Client: My target is a MAG6450 family protein from Bacillota: MAKKIRANTSINKDTGNKYSLSDIEAKLLGVNGSDDKAFVVLKHFDSSYQCFSEWKENELRDFSNFIKTINQMTWSEIYKSGGKSNKTGLGYTVHTNKEVLPNLKLIETISEDITFFELRVSKKARVHGFRVKSAFYLVWLDRGHKIYPM

The starting minibinder has 92 residues: MLKVEVDEEGMTEKQKENIDTLLEFVEKVLKSLGLDASNYEAFVEPDEEDSIVAFVFDKNDSPVFFLYLDVNEPGKVLLLDPESNKMKEVKQ

Here is the predicted structure of the unmutated complex.
């Protein structure tokens, strides 16, 4: 029996892309990720490492400002704001060594080949996650920059 | 000619010594994609204590690819495709 395949189902299949998008996610994220403004998705948030309830008032305020900031930036602007060395930018820093991340089992369930990175919330606080199209999937809160220091 | 900006602040001497090697890889990747390097810009910075990164953008400031070089293994360069968010090793 031949399986019917719709013209756009390849976006939502695992056969050619290790990280699978639902039909709704595919529509929300659009086609061109780098020219679209970023936004935060908590679908894969891991509260067992750090939860928002552990953050102090000033840290939560910094997080709120971070959300407002990246919602107004394209990914091109996020990258050009500078990586690790630019203290005033978003500190985009790829995690080339995944072994230091808090939950390797969770990473494997998300995708074996997706790249994790951090963004700067404040002088000390970071968030860690990955990008799919325009979305930043936030996975870990890191109030003290302990996951991938340096 | 490829436009290059390098942020040497905070780089170790070993990182600085490998900037030219990283830029040679940038030129190689651009050529392999059939792209004229004169239409692109690379920003080079320190990354982690043993790595340097080149962020490559086109004339419209759209990201094209990022290259990561570990100074302890300078013949091994990782290419990140920022659109797919996938990484692979670049062969010499």
């Amino acid at each position: 029996m031949a399986k019917k395949i719709r013209a756009n189902t390849s976006i939502n299949k695992d056969t050619g892309n290790k990280y699978s998008l639902s039909d709704i996610e595919a529509k929300l994220l659009g086609v061109n990720g780098s020219d679209d403004k970023a936004f935060v998705v908590l679908k894969h948030f891991d509260s067992s490492y750090q939860c928002f309830s552990e953050w102090k008032e000033n840290e939560l305020r910094d997080f709120s400002n971070f959300i407002k900031t990246i919602n107004q930036m394209t990914w091109s602007e996020i990258y050009k704001s500078g990586g690790k060395s630019n203290k005033t930018g978003l500190g985009y820093t790829v995690h080339t060594n995944k072994e230091v991340l808090p939950n390797l089992k969770l990473i494997e369930t998300i995708s074996e080949d997706i790249t994790f990175f951090e963004l700067r919330v404040s002088k000390k606080a970071r968030v860690h996650g990955f990008r799919v199209k325009s979305a930043f999937y936030l996975v870990w809160l890191d109030r003290g920059h302990k996951i991938y220091p340096m | 000619m490829l436009k290059v900006e390098v942020d040497e602040e905070g780089m170790t001497e070993k990182q600085k010594e490998n900037i030219d090697t990283l830029l040679e890889f940038v030129e190689k990747v651009l050529k392999s994609l059939g792209l004229d390097a004169s239409n692109y810009e690379a920003f080079v910075e320190p990354d982690e204590e043993d790595s340097i990164v080149a962020f490559v953008f086109d004339k419209n400031d759209s990201p094209v690819f990022f290259l990561y070089l570990d100074v302890n293994e300078p013949g091994k360069v990782l290419l990140l495709d920022p659109e797919s968010n996938k990484m692979k090793e670049v062969k010499q």

How does it sit?

Consultant: Its strands and loops cover the target's Tyr79, Lys80 and Tyr92, while binder Asn85 pairs backbones with target Thr115. All structures and binding effects here are computed, so experiments might show otherwise.

Client: What about binder Glu48 to Arg? The glutamate hydrogen-bonds to target Thr96 and rests against Tyr148.

Consultant: The modelled interaction gets much stronger, making this the current lead. Arginine hydrogen-bonds to target His95 and the backbones of Val94, Tyr148 and Met150. Its reach and multiple donors probably outweigh the nearby positive charge of target Lys84.

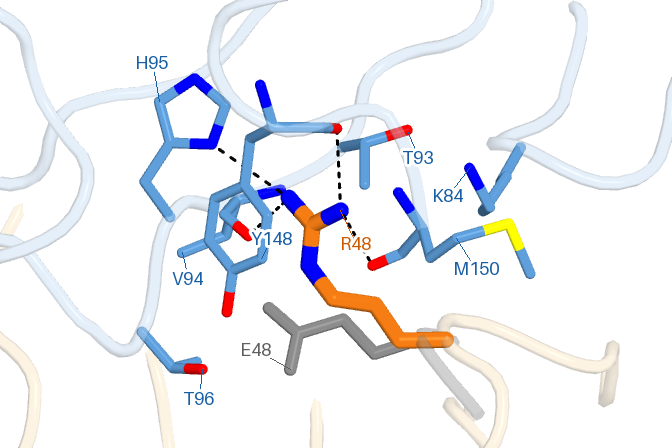
Glu48 to Arg near target Lys84, Val94, His95, Tyr148 and Met150, with the old side chain gray, the new orange and target residues blue. The close-ups each come from a single predicted structure, whose polar contacts are dashed; some don't hold up in repeat predictions, and the text doesn't count them.

Client: And Pro63 to Val? This loop proline touches target Ser34, Ser76 and Tyr79.

Consultant: It underperforms badly in silico, with no reliable placement on the target. Proline's ring may hold the loop in shape.

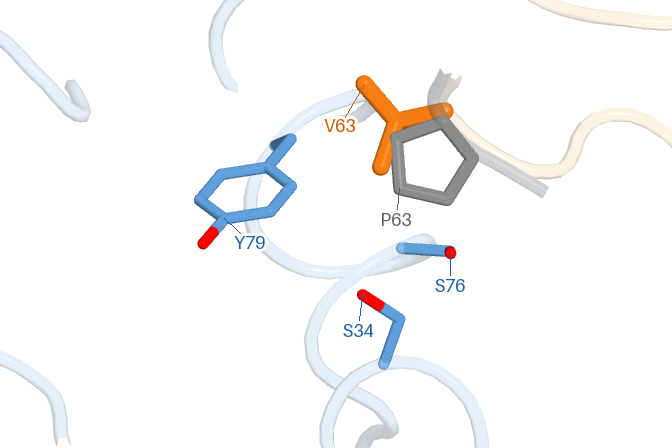
Pro63 to Val near target Ser34, Ser76 and Tyr79.

Client: Asp61 to Phe? The aspartate forms a salt bridge with target Lys80.

Consultant: That is expected to hurt. Phenylalanine lies against target Ser76 and Lys80, but the bridge goes, along with contacts elsewhere to target Ser85 and Tyr79. The bulky ring may unsettle its neighbors.

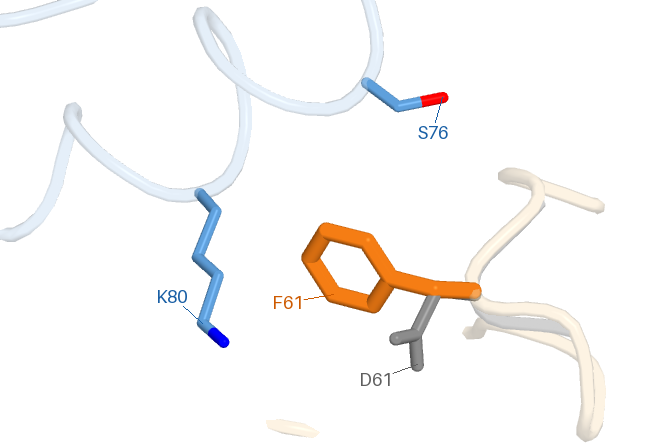
Asp61 to Phe near target Ser76 and Lys80, with the old binder overlaid on the new pose.

Client: Val4 to Leu, on the first strand, where valine has no lasting target contact?

Consultant: Predicted binding is essentially unchanged. Leucine finds no steady partner either.

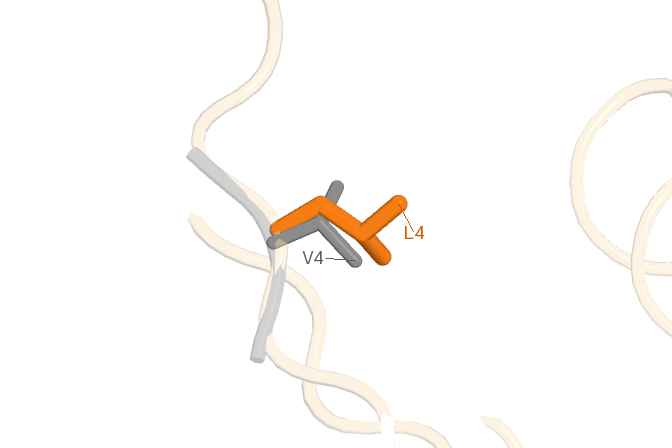
Val4 to Leu, with no target residue close enough to draw.

Client: Binder Leu80 sits against target Thr115. What does Leu80 to Phe do?

Consultant: The modelled interaction gets much weaker, and no convincing bound arrangement emerges. The larger, rigid ring probably does not fit.

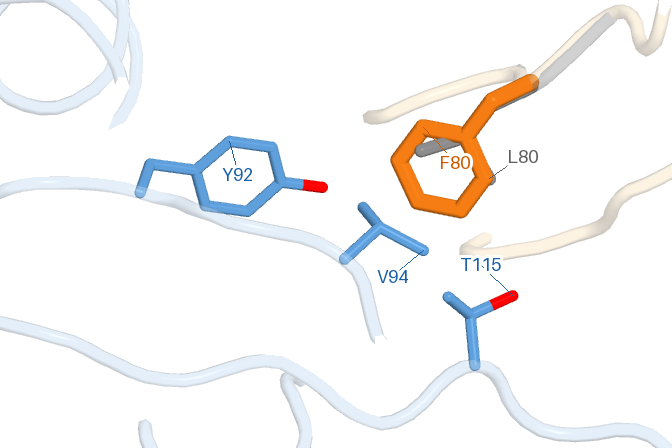
Leu80 to Phe, overlaid on the earlier pose, near target Tyr92, Val94 and Thr115.

Client: Phe43 to Tyr? That ring leans on target Lys80.

Consultant: This candidate roughly ties with the current lead in silico. Tyrosine keeps no steady contact, suggesting that this packing contributes little.

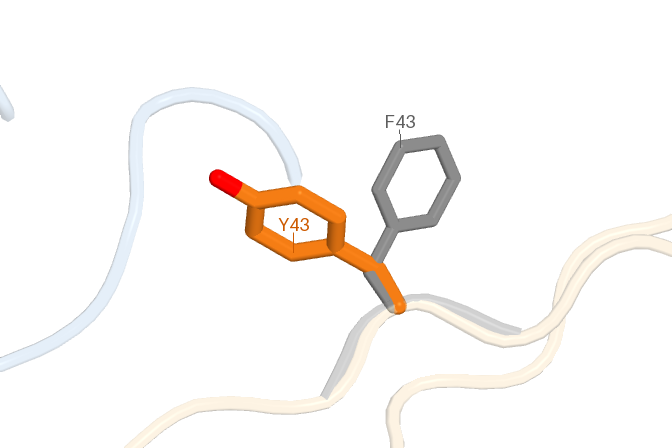
Phe43 to Tyr, with the old binder overlaid on the new pose and no target residue close enough to draw.

Client: Pro82 to Gly? The proline touches target Tyr79, and its backbone hydrogen-bonds to target Arg131.

Consultant: It is expected to hurt greatly, and the binder can no longer be placed with confidence. Glycine removes the ring and likely makes the loop too flexible.

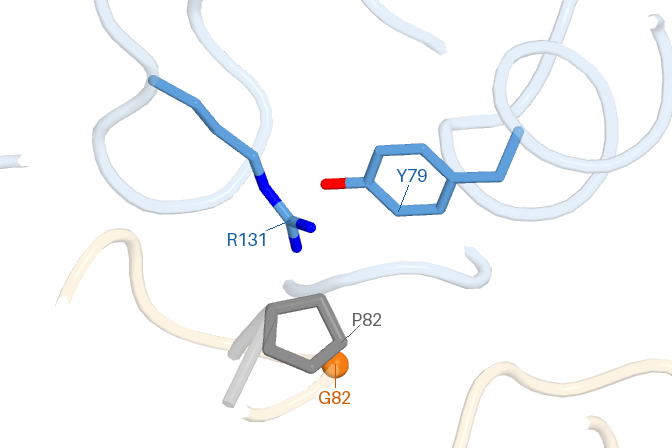
Pro82 to Gly, overlaid on the earlier pose, near target Tyr79 and Arg131.

Client: Asp47 to Asn? The aspartate only grazes target Lys84 and Thr93.

Consultant: The modelled interaction holds level. Asparagine hydrogen-bonds to target Val94's backbone, but other contacts come and go, perhaps cancelling any gain.

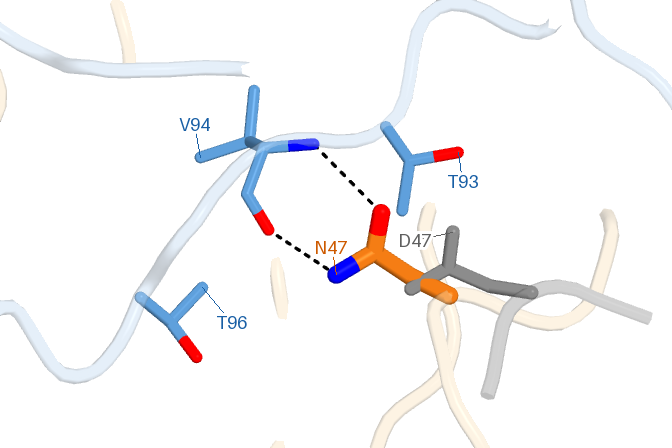
Asp47 to Asn near target Thr93, Val94 and Thr96.

Client: How about Phe57 to Val, where the ring covers target Tyr79 and Lys80?

Consultant: It underperforms in silico. Valine makes no lasting target contact, probably because it is too short to reach that helix.

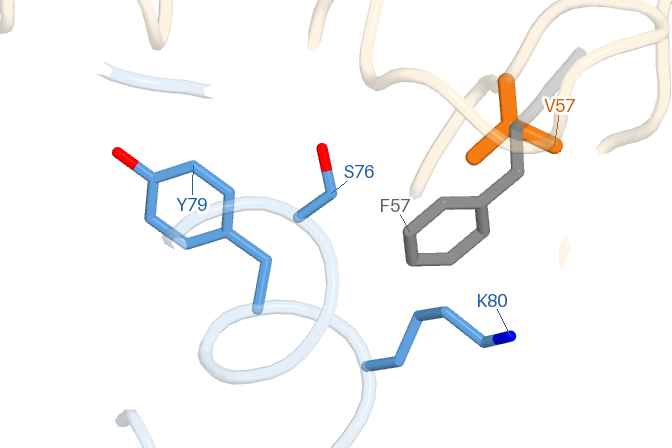
Phe57 to Val near target Ser76, Tyr79 and Lys80.

Client: Asp61 to Glu, lengthening the side chain that pairs with target Lys80?

Consultant: Little difference is predicted. Glutamate merely brushes target Ser76 and Lys80, so the salt bridge looks dispensable, and its loss alone is unlikely to explain phenylalanine's result here.

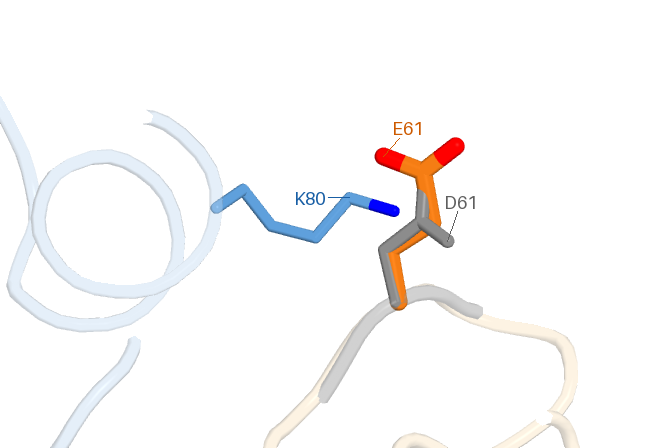
Asp61 to Glu near target Lys80, with the old binder overlaid on the new pose.

Client: Glu45 to Arg? The glutamate hydrogen-bonds to target Ser85 and the backbone of Gly83.

Consultant: This candidate outperforms in silico and becomes the current lead, retaining Arg48. The pose shifts, and arginine hydrogen-bonds to the backbones of target Tyr79, Gly82 and Tyr92 while lying along Lys80. It can donate to carbonyl oxygens, which glutamate cannot, and that plausibly explains the gain.

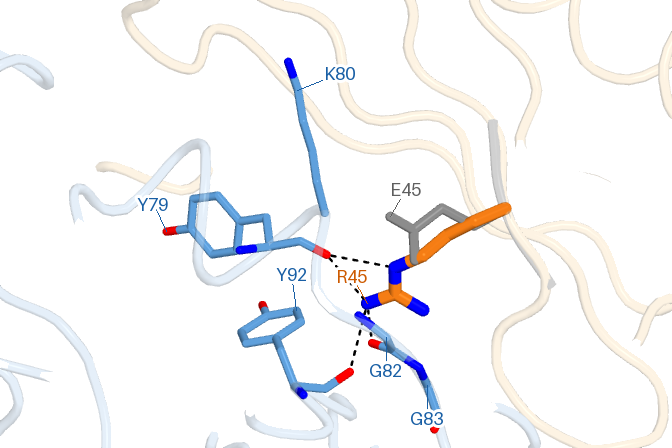
Glu45 to Arg near target Tyr79, Lys80, Gly82 and Tyr92, with the old binder overlaid on the new pose.

Client: Gly10 to Asp, in a loop that just skims target Ser85?

Consultant: It is expected to be neutral. Aspartate meets target Lys84 and Ser85, and its backbone hydrogen-bonds to that lysine. These added contacts leave the flat result unexplained.

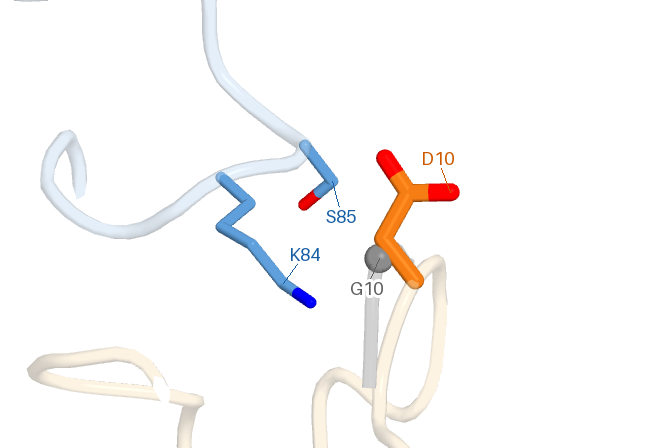
Gly10 to Asp near target Lys84 and Ser85.

Client: Glu83 to Lys? The glutamate has a salt bridge to target Arg131.

Consultant: The modelled interaction gets weaker. Lysine only grazes target Asn32, and replacing an attractive charge with a like charge is the probable cost.

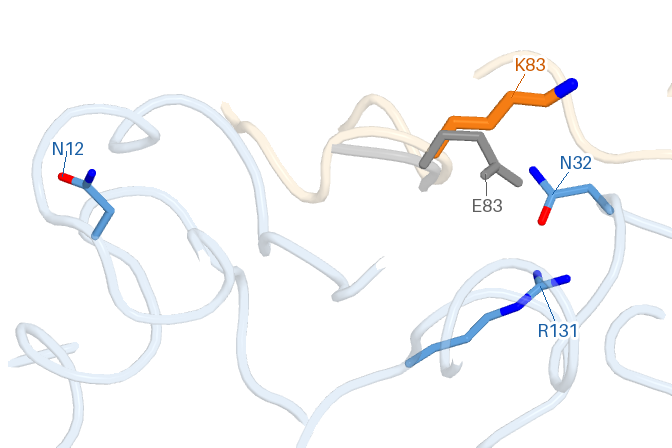
Glu83 to Lys near target Asn12, Asn32 and Arg131.

Client: Ser62 to Thr, where serine hydrogen-bonds to target Ser34?

Consultant: Predicted binding hardly moves. Threonine has no steady partner, so that bond seems to matter little.

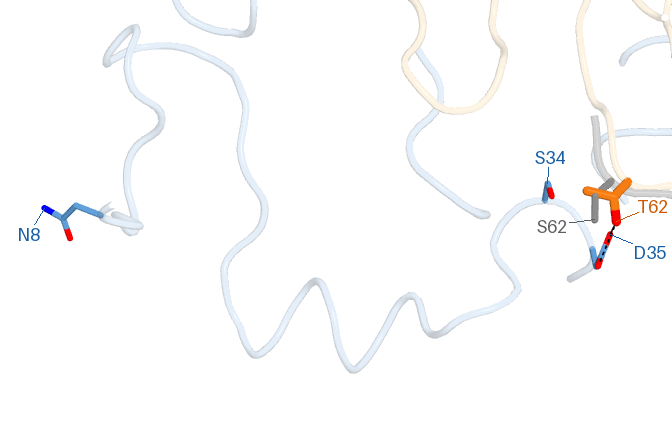
Ser62 to Thr near target Asn8, Ser34 and Asp35.

Client: And Ser62 to Asp, starting from that same bond to target Ser34?

Consultant: It stays level in silico. Aspartate forms a salt bridge with target Arg6 and a hydrogen bond to target Ser34's backbone, perhaps only repaying the cost of shedding water.

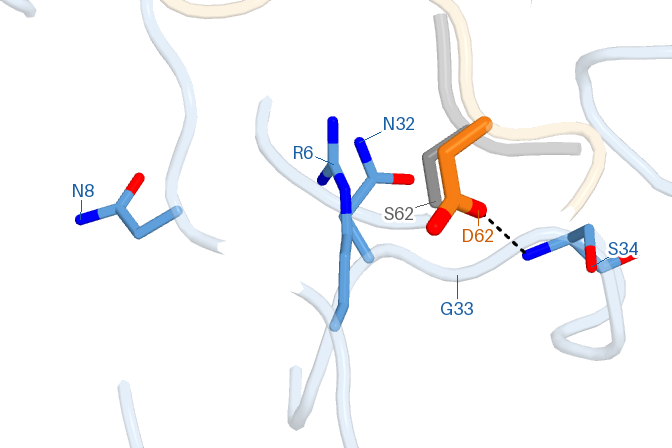
Ser62 to Asp near target Arg6, Asn32 and Ser34.

Client: Phe55 to Leu? The ring rests on target Tyr79 and Tyr92.

Consultant: No real change is expected. Leucine contacts target Tyr79 and Lys80, so a smaller hydrophobic side chain apparently suffices, though the current lead keeps phenylalanine.

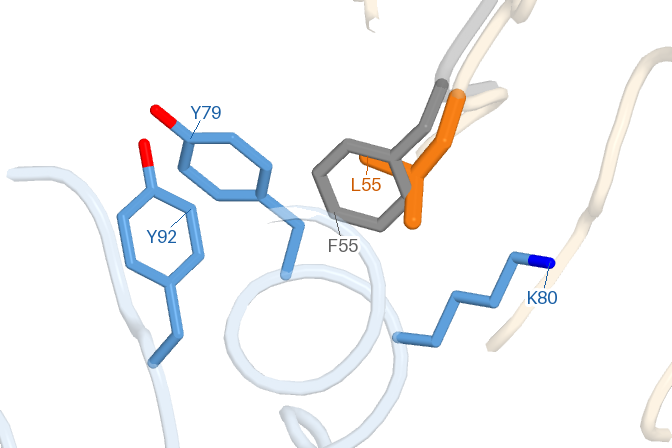
Phe55 to Leu near target Tyr79, Lys80 and Tyr92.

Client: Asp58 to Leu? This loop aspartate has no persistent target contact.

Consultant: The substitution is expected to hurt severely. Leucine touches target Lys80, but the binder sits differently. Aspartate may support its own loop's shape, though the contacts do not establish that.

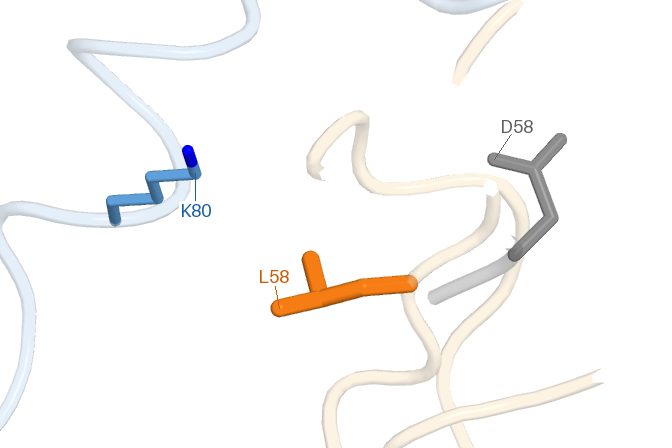
Asp58 to Leu near target Lys80, with the old binder overlaid on the new pose.

Client: Phe57 to Met? The ring now touches target Ser76, Tyr79 and Lys80.

Consultant: It about matches the current lead in silico. Methionine keeps only the contact with target Ser76, but its length may let it fill space that valine cannot.

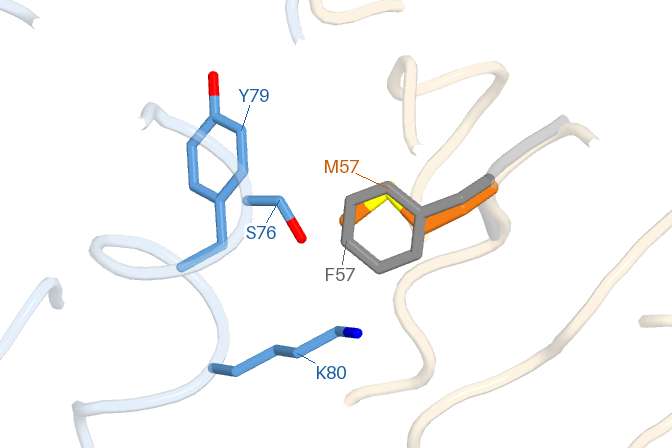
Phe57 to Met near target Ser76, Tyr79 and Lys80.

Client: Which design comes out best overall?

Consultant: The one carrying just Glu48 to Arg and Glu45 to Arg. It far outperforms the start in silico, with a confidently predicted interface: MLKVEVDEEGMTEKQKENIDTLLEFVEKVLKSLGLDASNYEAFVRPDREDSIVAFVFDKNDSPVFFLYLDVNEPGKVLLLDPESNKMKEVKQ

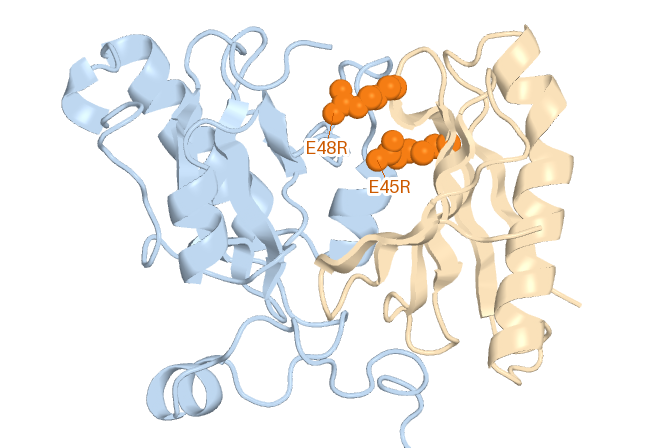
The final complex, with the target pale blue, the binder pale orange, and binder Arg45 and Arg48 as orange spheres.

Client: What does this target want from a binder?

Consultant: The predictions favor long hydrogen-bond donors at binder positions 45 and 48, where arginines reach the target's backbone. They also favor sizeable hydrophobic side chains at 55 and 57 near target Tyr79, and glutamate at 83 opposite target Arg131. Binder Pro63, Pro82, Leu80 and Asp58 look worth keeping, although each is compared with only one alternative.

On the binder, the predictions argue against loosening those proline loops, putting phenylalanine at 61 or 80, shortening 57 to valine, reversing the charge at 83 or placing leucine at 58. Positions 4, 10, 43, 47 and 62 tolerate the substitutions considered, but extra contacts at 10, 47 and 62 bring no predicted gain.